# Substitutions in an antibody Fv against the putative HNH nuclease YajD

Target, the putative HNH nuclease YajD: MSEYKTIEQKRKFYKSTGWKKLRQLALERDNHECQWCKKDGKVTHKDAATLEIDHVKEIEDYPELAYDLENLRTLCKHHHNKRHNRFDGKATKGINWDDEKW

Starting Fv, numbered sequentially along each chain: VH: QVQLQQSGAEVMKPGASVKISCKGTGYDIDDYYLEWVKQRPGHGLERIGEIFPFINKANYNEKFRGKATFTADKSSKTAYMQLSSLTSEDSAVYYCARRTITYGAMDYWGQGTSVTVSS VL: DVLMTQTPLSLPVSLGDQASISCRSSQSSEDYGYNNPLEWYLQKPGQSPKLLIYKNSNRASGVPDRFSGSGSGTDFTLKISRVEAEDLGVYYCFQRLLGQSTFGGGTKLEIK

Folding the sequences together gives this model.
Amino acid sequence: MSEYKTIEQKRKFYKSTGWKKLRQLALERDNHECQWCKKDGKVTHKDAATLEIDHVKEIEDYPELAYDLENLRTLCKHHHNKRHNRFDGKATKGINWDDEKW
Amino acid sequence: QVQLQQSGAEVMKPGASVKISCKGTGYDIDDYYLEWVKQRPGHGLERIGEIFPFINKANYNEKFRGKATFTADKSSKTAYMQLSSLTSEDSAVYYCARRTITYGAMDYWGQGTSVTVSS
Amino acid sequence: DVLMTQTPLSLPVSLGDQASISCRSSQSSEDYGYNNPLEWYLQKPGQSPKLLIYKNSNRASGVPDRFSGSGSGTDFTLKISRVEAEDLGVYYCFQRLLGQSTFGGGTKLEIK
């Protein structure tokens, strides 16, 4: 039974070959486009912006969903930061922008 | 050509366990999730869950947590589902199915394995 | 839990008729800002299910163009423009949702 509570546990997960494969599956499913941009009627493809894979339910609280493809979505960096409130002055104190890219 | 070959029919006693195999050929099983689906006689399809063989990790429908256990053997390109503590409600045909990379739908299905639990 | 309700449960037709099968989700497929694709499967008597439609409206390889899928949100429809004998069987919708992917109850397409 895996836990993802500490920064080191999360780093090990995001650096794993399992995550890298899963990340690629999610990108292919999402046609390499930001899903929140798409919902807004815009196209943001990997050629136009850096894309990141986001866990809809955080793996800290939902470790059983860590490898669930439906718990993954492709976001551009802007929407990924917005999802985690990284634009709100306090977001950089608790979250490394690259954690989920590992 | 992609094929999913399942093990043969099983007749079991209540309380026993059974293990069903699903061997994939014609594709790399490590690149795909494999779904397991139950169909009781006269009933519809019911998703049990899935396994990602590359890392041997499984996701279960909560209804089947504790009933079904998924594993995979990379060297034999075979996935397994074990059903424990069998009851008459476990009598069904069980399918394995591959999820395609591009959209996650179940594009190839095994032929099904019949499990009959008789008292 | 997400419930997928298919209607009708049984759909008697004459060959050559149009047929329409409905699938309703208790939860919107658009709720999480990502694609929650709806799929349609056909299970002919004595056979394994076969994929017909993925991502709401895309036909799988080898599926005739008389099959079309549509819908969004909570309401989805499969249409068959001219039913042929090979189309008879049970149709299932399937929605992929976070941790809760599930089949509808099935619609049996059968001769009147």

All structures and effects on binding described here come from computational prediction, not from laboratory measurement.

## Trial 1

According to the structural model, heavy-chain D31Y and F52Y with light-chain L98M decrease binding to the target. Heavy-chain D31 forms a salt bridge with target K21, and F52 lies against the same lysine. Neither tyrosine keeps that contact, although Y52 still meets target L22 and L25. Light-chain M98 reaches more of the target than leucine does. Losing the hold on K21 may explain the decline, but this trial cannot separate the substitutions. The starting design remains the parent sequence.

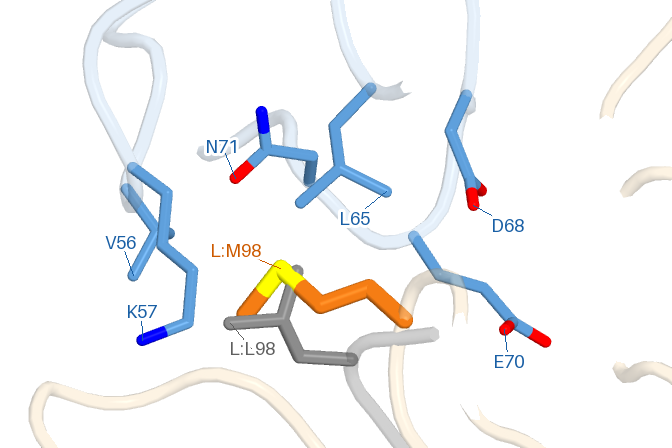
Light-chain L98M near target V56, K57, L65, E70 and N71, with the old side chain in gray, the new one in orange and target residues in blue. Throughout, dashed lines are the polar contacts of just the one model drawn; the description keeps to bonds found in a majority of the models.

## Trial 2

If we introduce light-chain P37R, we see essentially steady predicted binding. The proline has no stable target contact, whereas the arginine pairs with target E70 and also approaches the positive charge of target R29. Attraction and repulsion may roughly cancel, and the substitution is not retained.

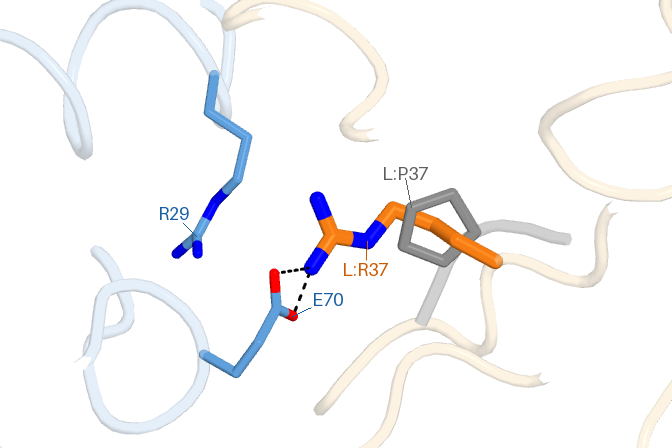
Light-chain P37R beside target R29 and E70.

## Trial 3

Heavy-chain D31I and R99Y with light-chain S101P are evaluated together, and the predicted effect on binding is strongly unfavorable. In the parent sequence, heavy-chain D31 and R99 form salt bridges with target K21 and E70, respectively, while light-chain S101 has no lasting contact. Both charges are removed, but the variant cannot be placed reliably on the target, so the cause of the decline is uncertain. The parent sequence stands.

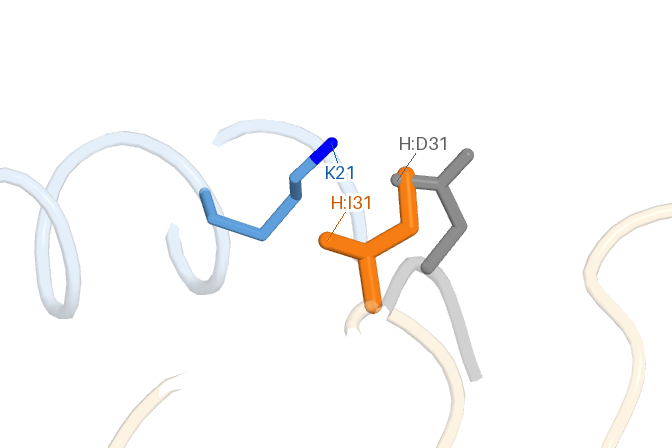
Heavy-chain D31I near target K21, with the variant superimposed on the pose of the parent sequence.

## Trial 4

The variant with heavy-chain T102S and light-chain Y34I and S101E is predicted to bind about on par with the parent sequence. Heavy-chain position 102 only grazes the target with either side chain. Light-chain I34 loses the tyrosine's hydrogen bond to the target E70 backbone and its packing against R73. Light-chain E101 sits near the like charge of target D68, and heavy-chain R99 switches its salt bridge from target E70 to D68. The contacts do not clearly explain why this costs so little. None of the substitutions is kept.

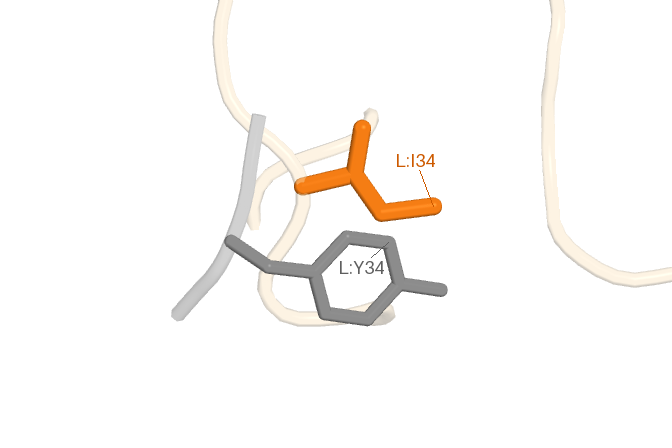
Light-chain Y34I, with the earlier binder superimposed on the new pose and no target residue near enough to draw.

## Trial 5

According to the structural model, light-chain L98M alone leaves binding largely unaffected. Methionine preserves the contacts with target V56, K57 and N71 and adds L65 and E70, so wider contact is not necessarily a benefit. The result also points to the heavy-chain substitutions as the likelier source of the decline in trial 1. The parent sequence keeps leucine.

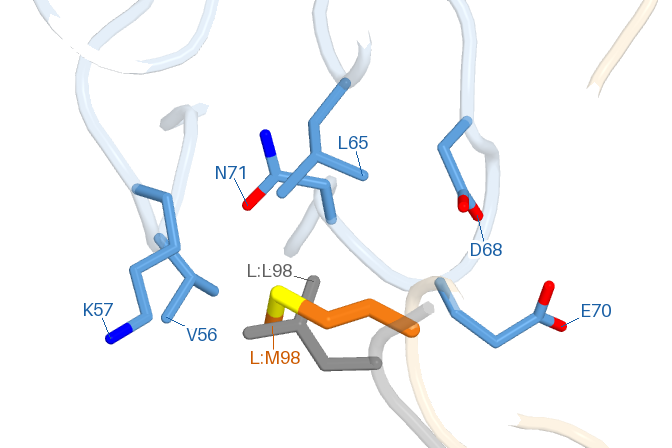
Light-chain L98M among target V56, K57, L65, D68, E70 and N71.

## Trial 6

If we introduce heavy-chain N59L, predicted binding holds about steady. Asparagine and leucine are similar in size and both rest against target D68, whose charged side chain probably offers little reward for added hydrophobicity. The substitution is not carried forward.

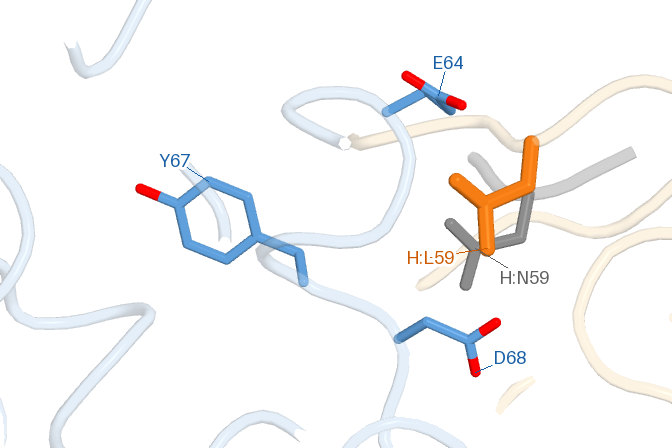
Heavy-chain N59L near target E64, Y67 and D68.

## Trial 7

Heavy-chain Y33F and R99S with light-chain E30L are evaluated for their effect on binding, and the prediction is unfavorable. Heavy-chain Y33 lies against target L22 and L69 and hydrogen-bonds to the Y67 backbone, a bond that a phenylalanine side chain cannot make. Serine cannot replace the salt bridge from heavy-chain R99 to target E70. Light-chain E30 bonds to target K39 through its backbone, which leucine could in principle also do. No dependable bound structure emerges, leaving the responsible change unidentified. The parent sequence is unchanged.

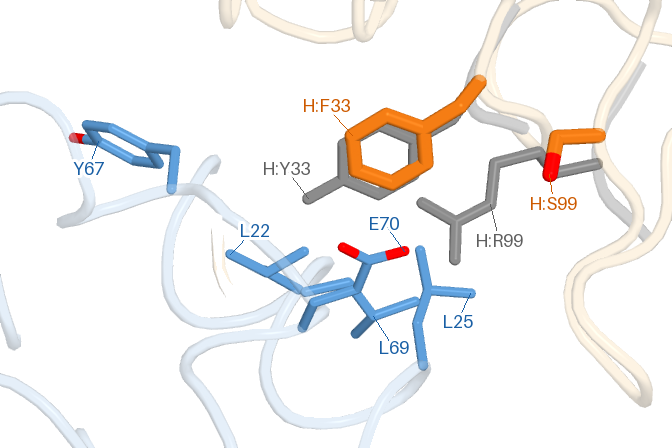
Heavy-chain Y33F and R99S with target L22, L25, Y67, L69 and E70.

## Trial 8

The heavy-chain Y33A variant is expected to bind more tightly than the parent sequence. Alanine gives up the packing against target L22 and L69 and the hydrogen bond to Y67, and makes no consistent contact itself. Nearby, heavy-chain F54 trades target G18 for L25, heavy-chain R99 reaches target L69, and heavy-chain F52 leaves target K21. Removing the bulky ring may let its neighbors settle better against the target's leucines. Y33A enters the parent sequence.

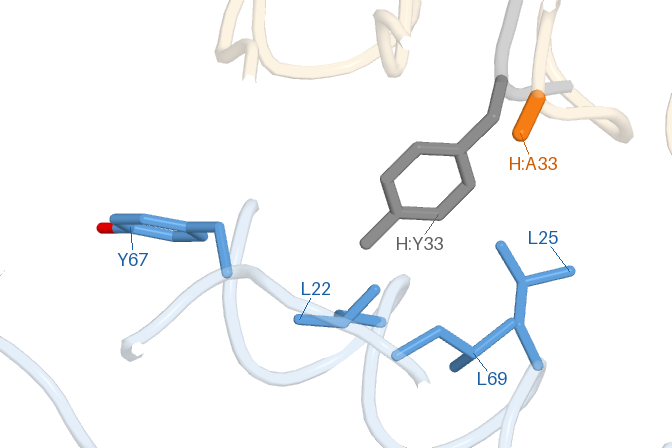
Heavy-chain Y33A facing target L22, L25, Y67 and L69.

## Trial 9

According to the structural model, heavy-chain E50N and F52W with light-chain G99K decrease binding. E50N removes a negative charge near target D68. Light-chain K99 exchanges the glycine's backbone hydrogen bond to D68 for a salt bridge with target E64 and packing against L65. Heavy-chain W52, however, only brushes target L25 and Y67, whereas phenylalanine sits against L22 and L25. Poorer hydrophobic packing may outweigh the electrostatic gains, although no substitution is isolated. All are discarded.

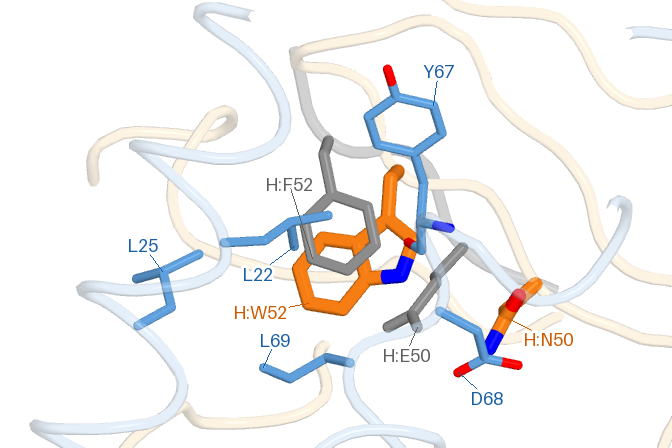
Heavy-chain F52W and E50N near target L22, L25, Y67, D68 and L69.

## Trial 10

If we introduce light-chain L98P, we see tighter predicted binding. Leucine touches target V56, K57, E70 and N71, while proline keeps only E70 and N71. The contacts alone do not account for the gain. Because proline restricts the backbone, it may hold CDR-L3 in a shape suited to this target loop. L98P joins the parent sequence.

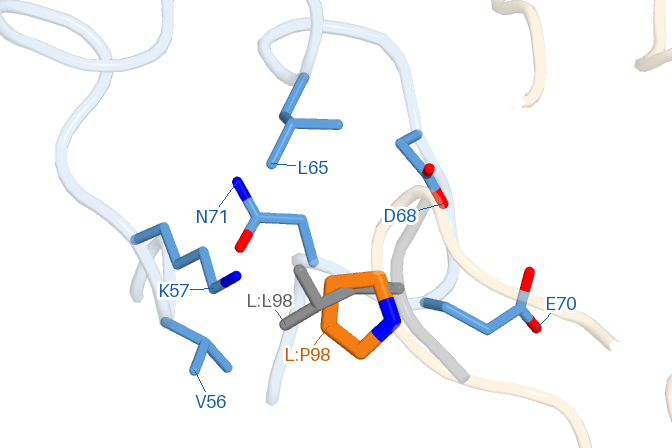
Light-chain L98P near target V56, K57, E70 and N71.

## Trial 11

Heavy-chain F52D is evaluated on its own, and the predicted effect on binding is strongly unfavorable. Aspartate gains a salt bridge with target K21 but abandons L22 and L25, and heavy-chain N59 loses a hydrogen bond to the target Y67 backbone. An ion pair appears to be a poor replacement for a nonpolar ring covering these leucines. The parent sequence retains F52.

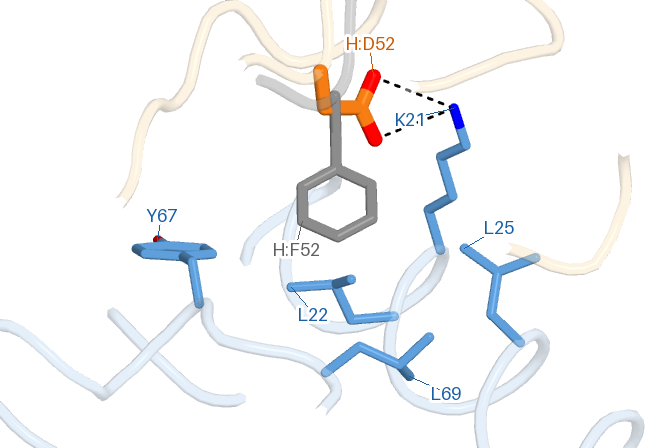
Heavy-chain F52D beside target K21, L22 and L25.

## Trial 12

With heavy-chain I101T, the Fv is predicted to bind more tightly than the parent sequence. Isoleucine contacts target L25 and L69. Threonine instead lies against target E28, hydrogen-bonds to it, and forms a backbone-to-backbone hydrogen bond with R29. A small hydroxyl-bearing side chain plausibly suits this charged border of the leucine patch. I101T is carried forward.

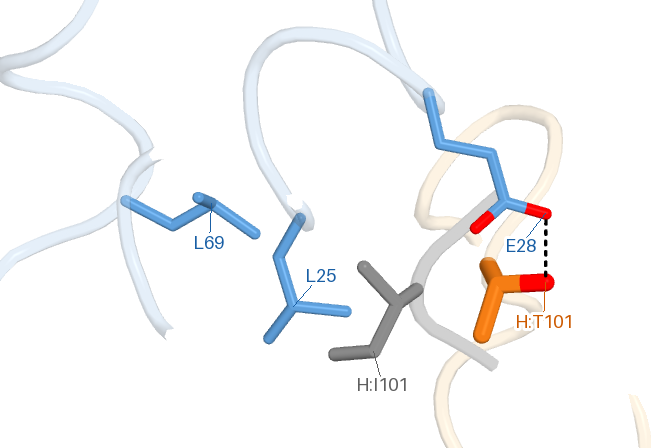
Heavy-chain I101T near target L25, E28 and L69.

## Trial 13

According to the structural model, heavy-chain K57W and R99W with light-chain Y34L increase binding. Heavy-chain W57 keeps the lysine's contact with target Y67 and extends to D68. Heavy-chain W99 gives up the salt bridge with target E70 and lies against R29 and L69. Light-chain position 34 moves from target K38 and K39, its partners in the current parent sequence, to R73.

Elsewhere, heavy-chain Y32 gains target L25 and the light-chain G33 backbone bonds to target W36, while heavy-chain T101 loses its backbone bond to target R29. The broad tryptophan rings may cover the surface better than the flexible charged side chains they replace, but the gain can be assigned only to the group. All three substitutions enter the parent sequence.

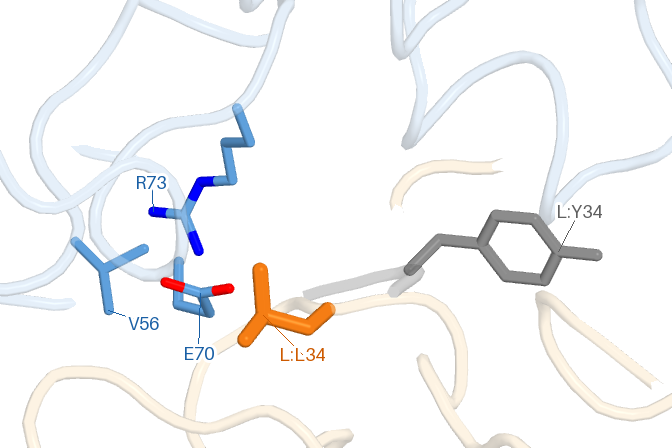
Light-chain Y34L near target V56, E70 and R73, with the earlier binder superimposed on the new pose.

## Trial 14

If we introduce light-chain E30D, computed binding stays about the same. Glutamate only skims target K39, whereas aspartate forms a salt bridge with it, and the light-chain L34 backbone also bonds to that lysine. Such polar interactions may do little more than repay the cost of displacing water. The substitution is not adopted.

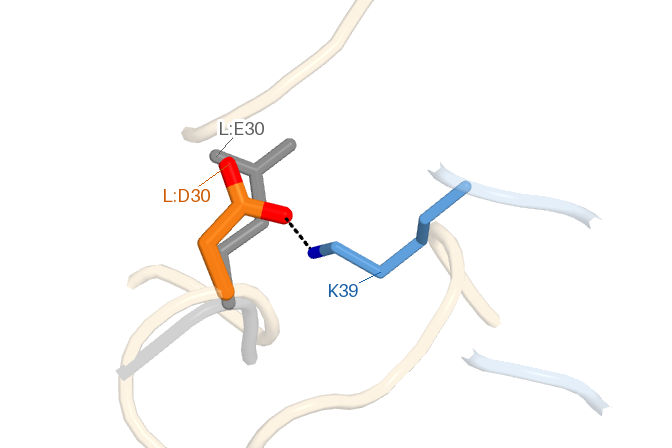
Light-chain E30D beside target K39.

## Trial 15

Heavy-chain W57K with light-chain P98I and G99S is evaluated for its effect on binding, and the prediction is unfavorable. The restored heavy-chain lysine touches target Y67 but not D68, and heavy-chain Y32 loses target L25. Light-chain I98 adds target L65 to the proline's contacts, and S99 preserves the backbone hydrogen bond to target D68. Loss of the proline's rigidity, consistent with trial 10, or of the tryptophan's surface could be responsible. The parent sequence is kept.

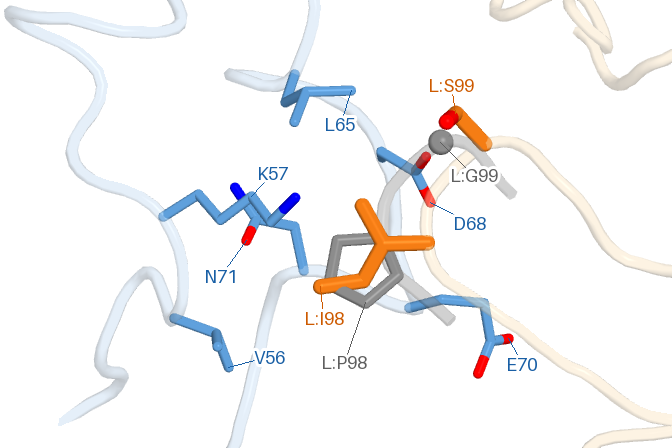
Light-chain P98I and G99S among target V56, K57, L65, D68, E70 and N71.

## Final design and the target's preferences

The best design carries heavy-chain Y33A, K57W, R99W and I101T with light-chain Y34L and L98P, and its predicted binding is far better than that of the starting Fv.

Final sequence: VH: QVQLQQSGAEVMKPGASVKISCKGTGYDIDDYALEWVKQRPGHGLERIGEIFPFINWANYNEKFRGKATFTADKSSKTAYMQLSSLTSEDSAVYYCARWTTTYGAMDYWGQGTSVTVSS VL: DVLMTQTPLSLPVSLGDQASISCRSSQSSEDYGLNNPLEWYLQKPGQSPKLLIYKNSNRASGVPDRFSGSGSGTDFTLKISRVEAEDLGVYYCFQRLPGQSTFGGGTKLEIK

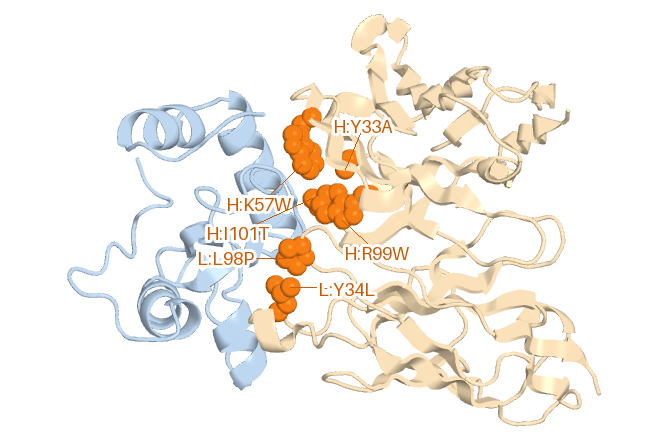
The whole final complex, with the target in pale blue, the binder in pale orange and side chains that differ from the start as orange spheres.

The predictions favor nonpolar coverage of target L22, L25 and L69, centered on heavy-chain F52. Heavy-chain Y32, F54 and I55 extend this packing along the target helix. A small alanine is preferred to tyrosine at heavy-chain position 33, and threonine to isoleucine at 101, beside target E28. Tryptophans at heavy-chain 57, against target Y67 and D68, and 99, against target R29 and L69, are favored as a set with light-chain L34.

In the light chain, the predictions favor proline at 98 against target E70 and N71. Around it, light-chain R96 pairs with target E70, and the backbones of light-chain Y32, G33 and G99 hydrogen-bond to target R73, W36 and D68, respectively.

The clearest change to avoid is aspartate at heavy-chain 52. Tyrosine or tryptophan there, and replacements of heavy-chain D31, also fare poorly, though only tested in combinations. Extra salt bridges from light-chain 30 or 37, or a longer side chain at light-chain 98, bring no predicted advantage.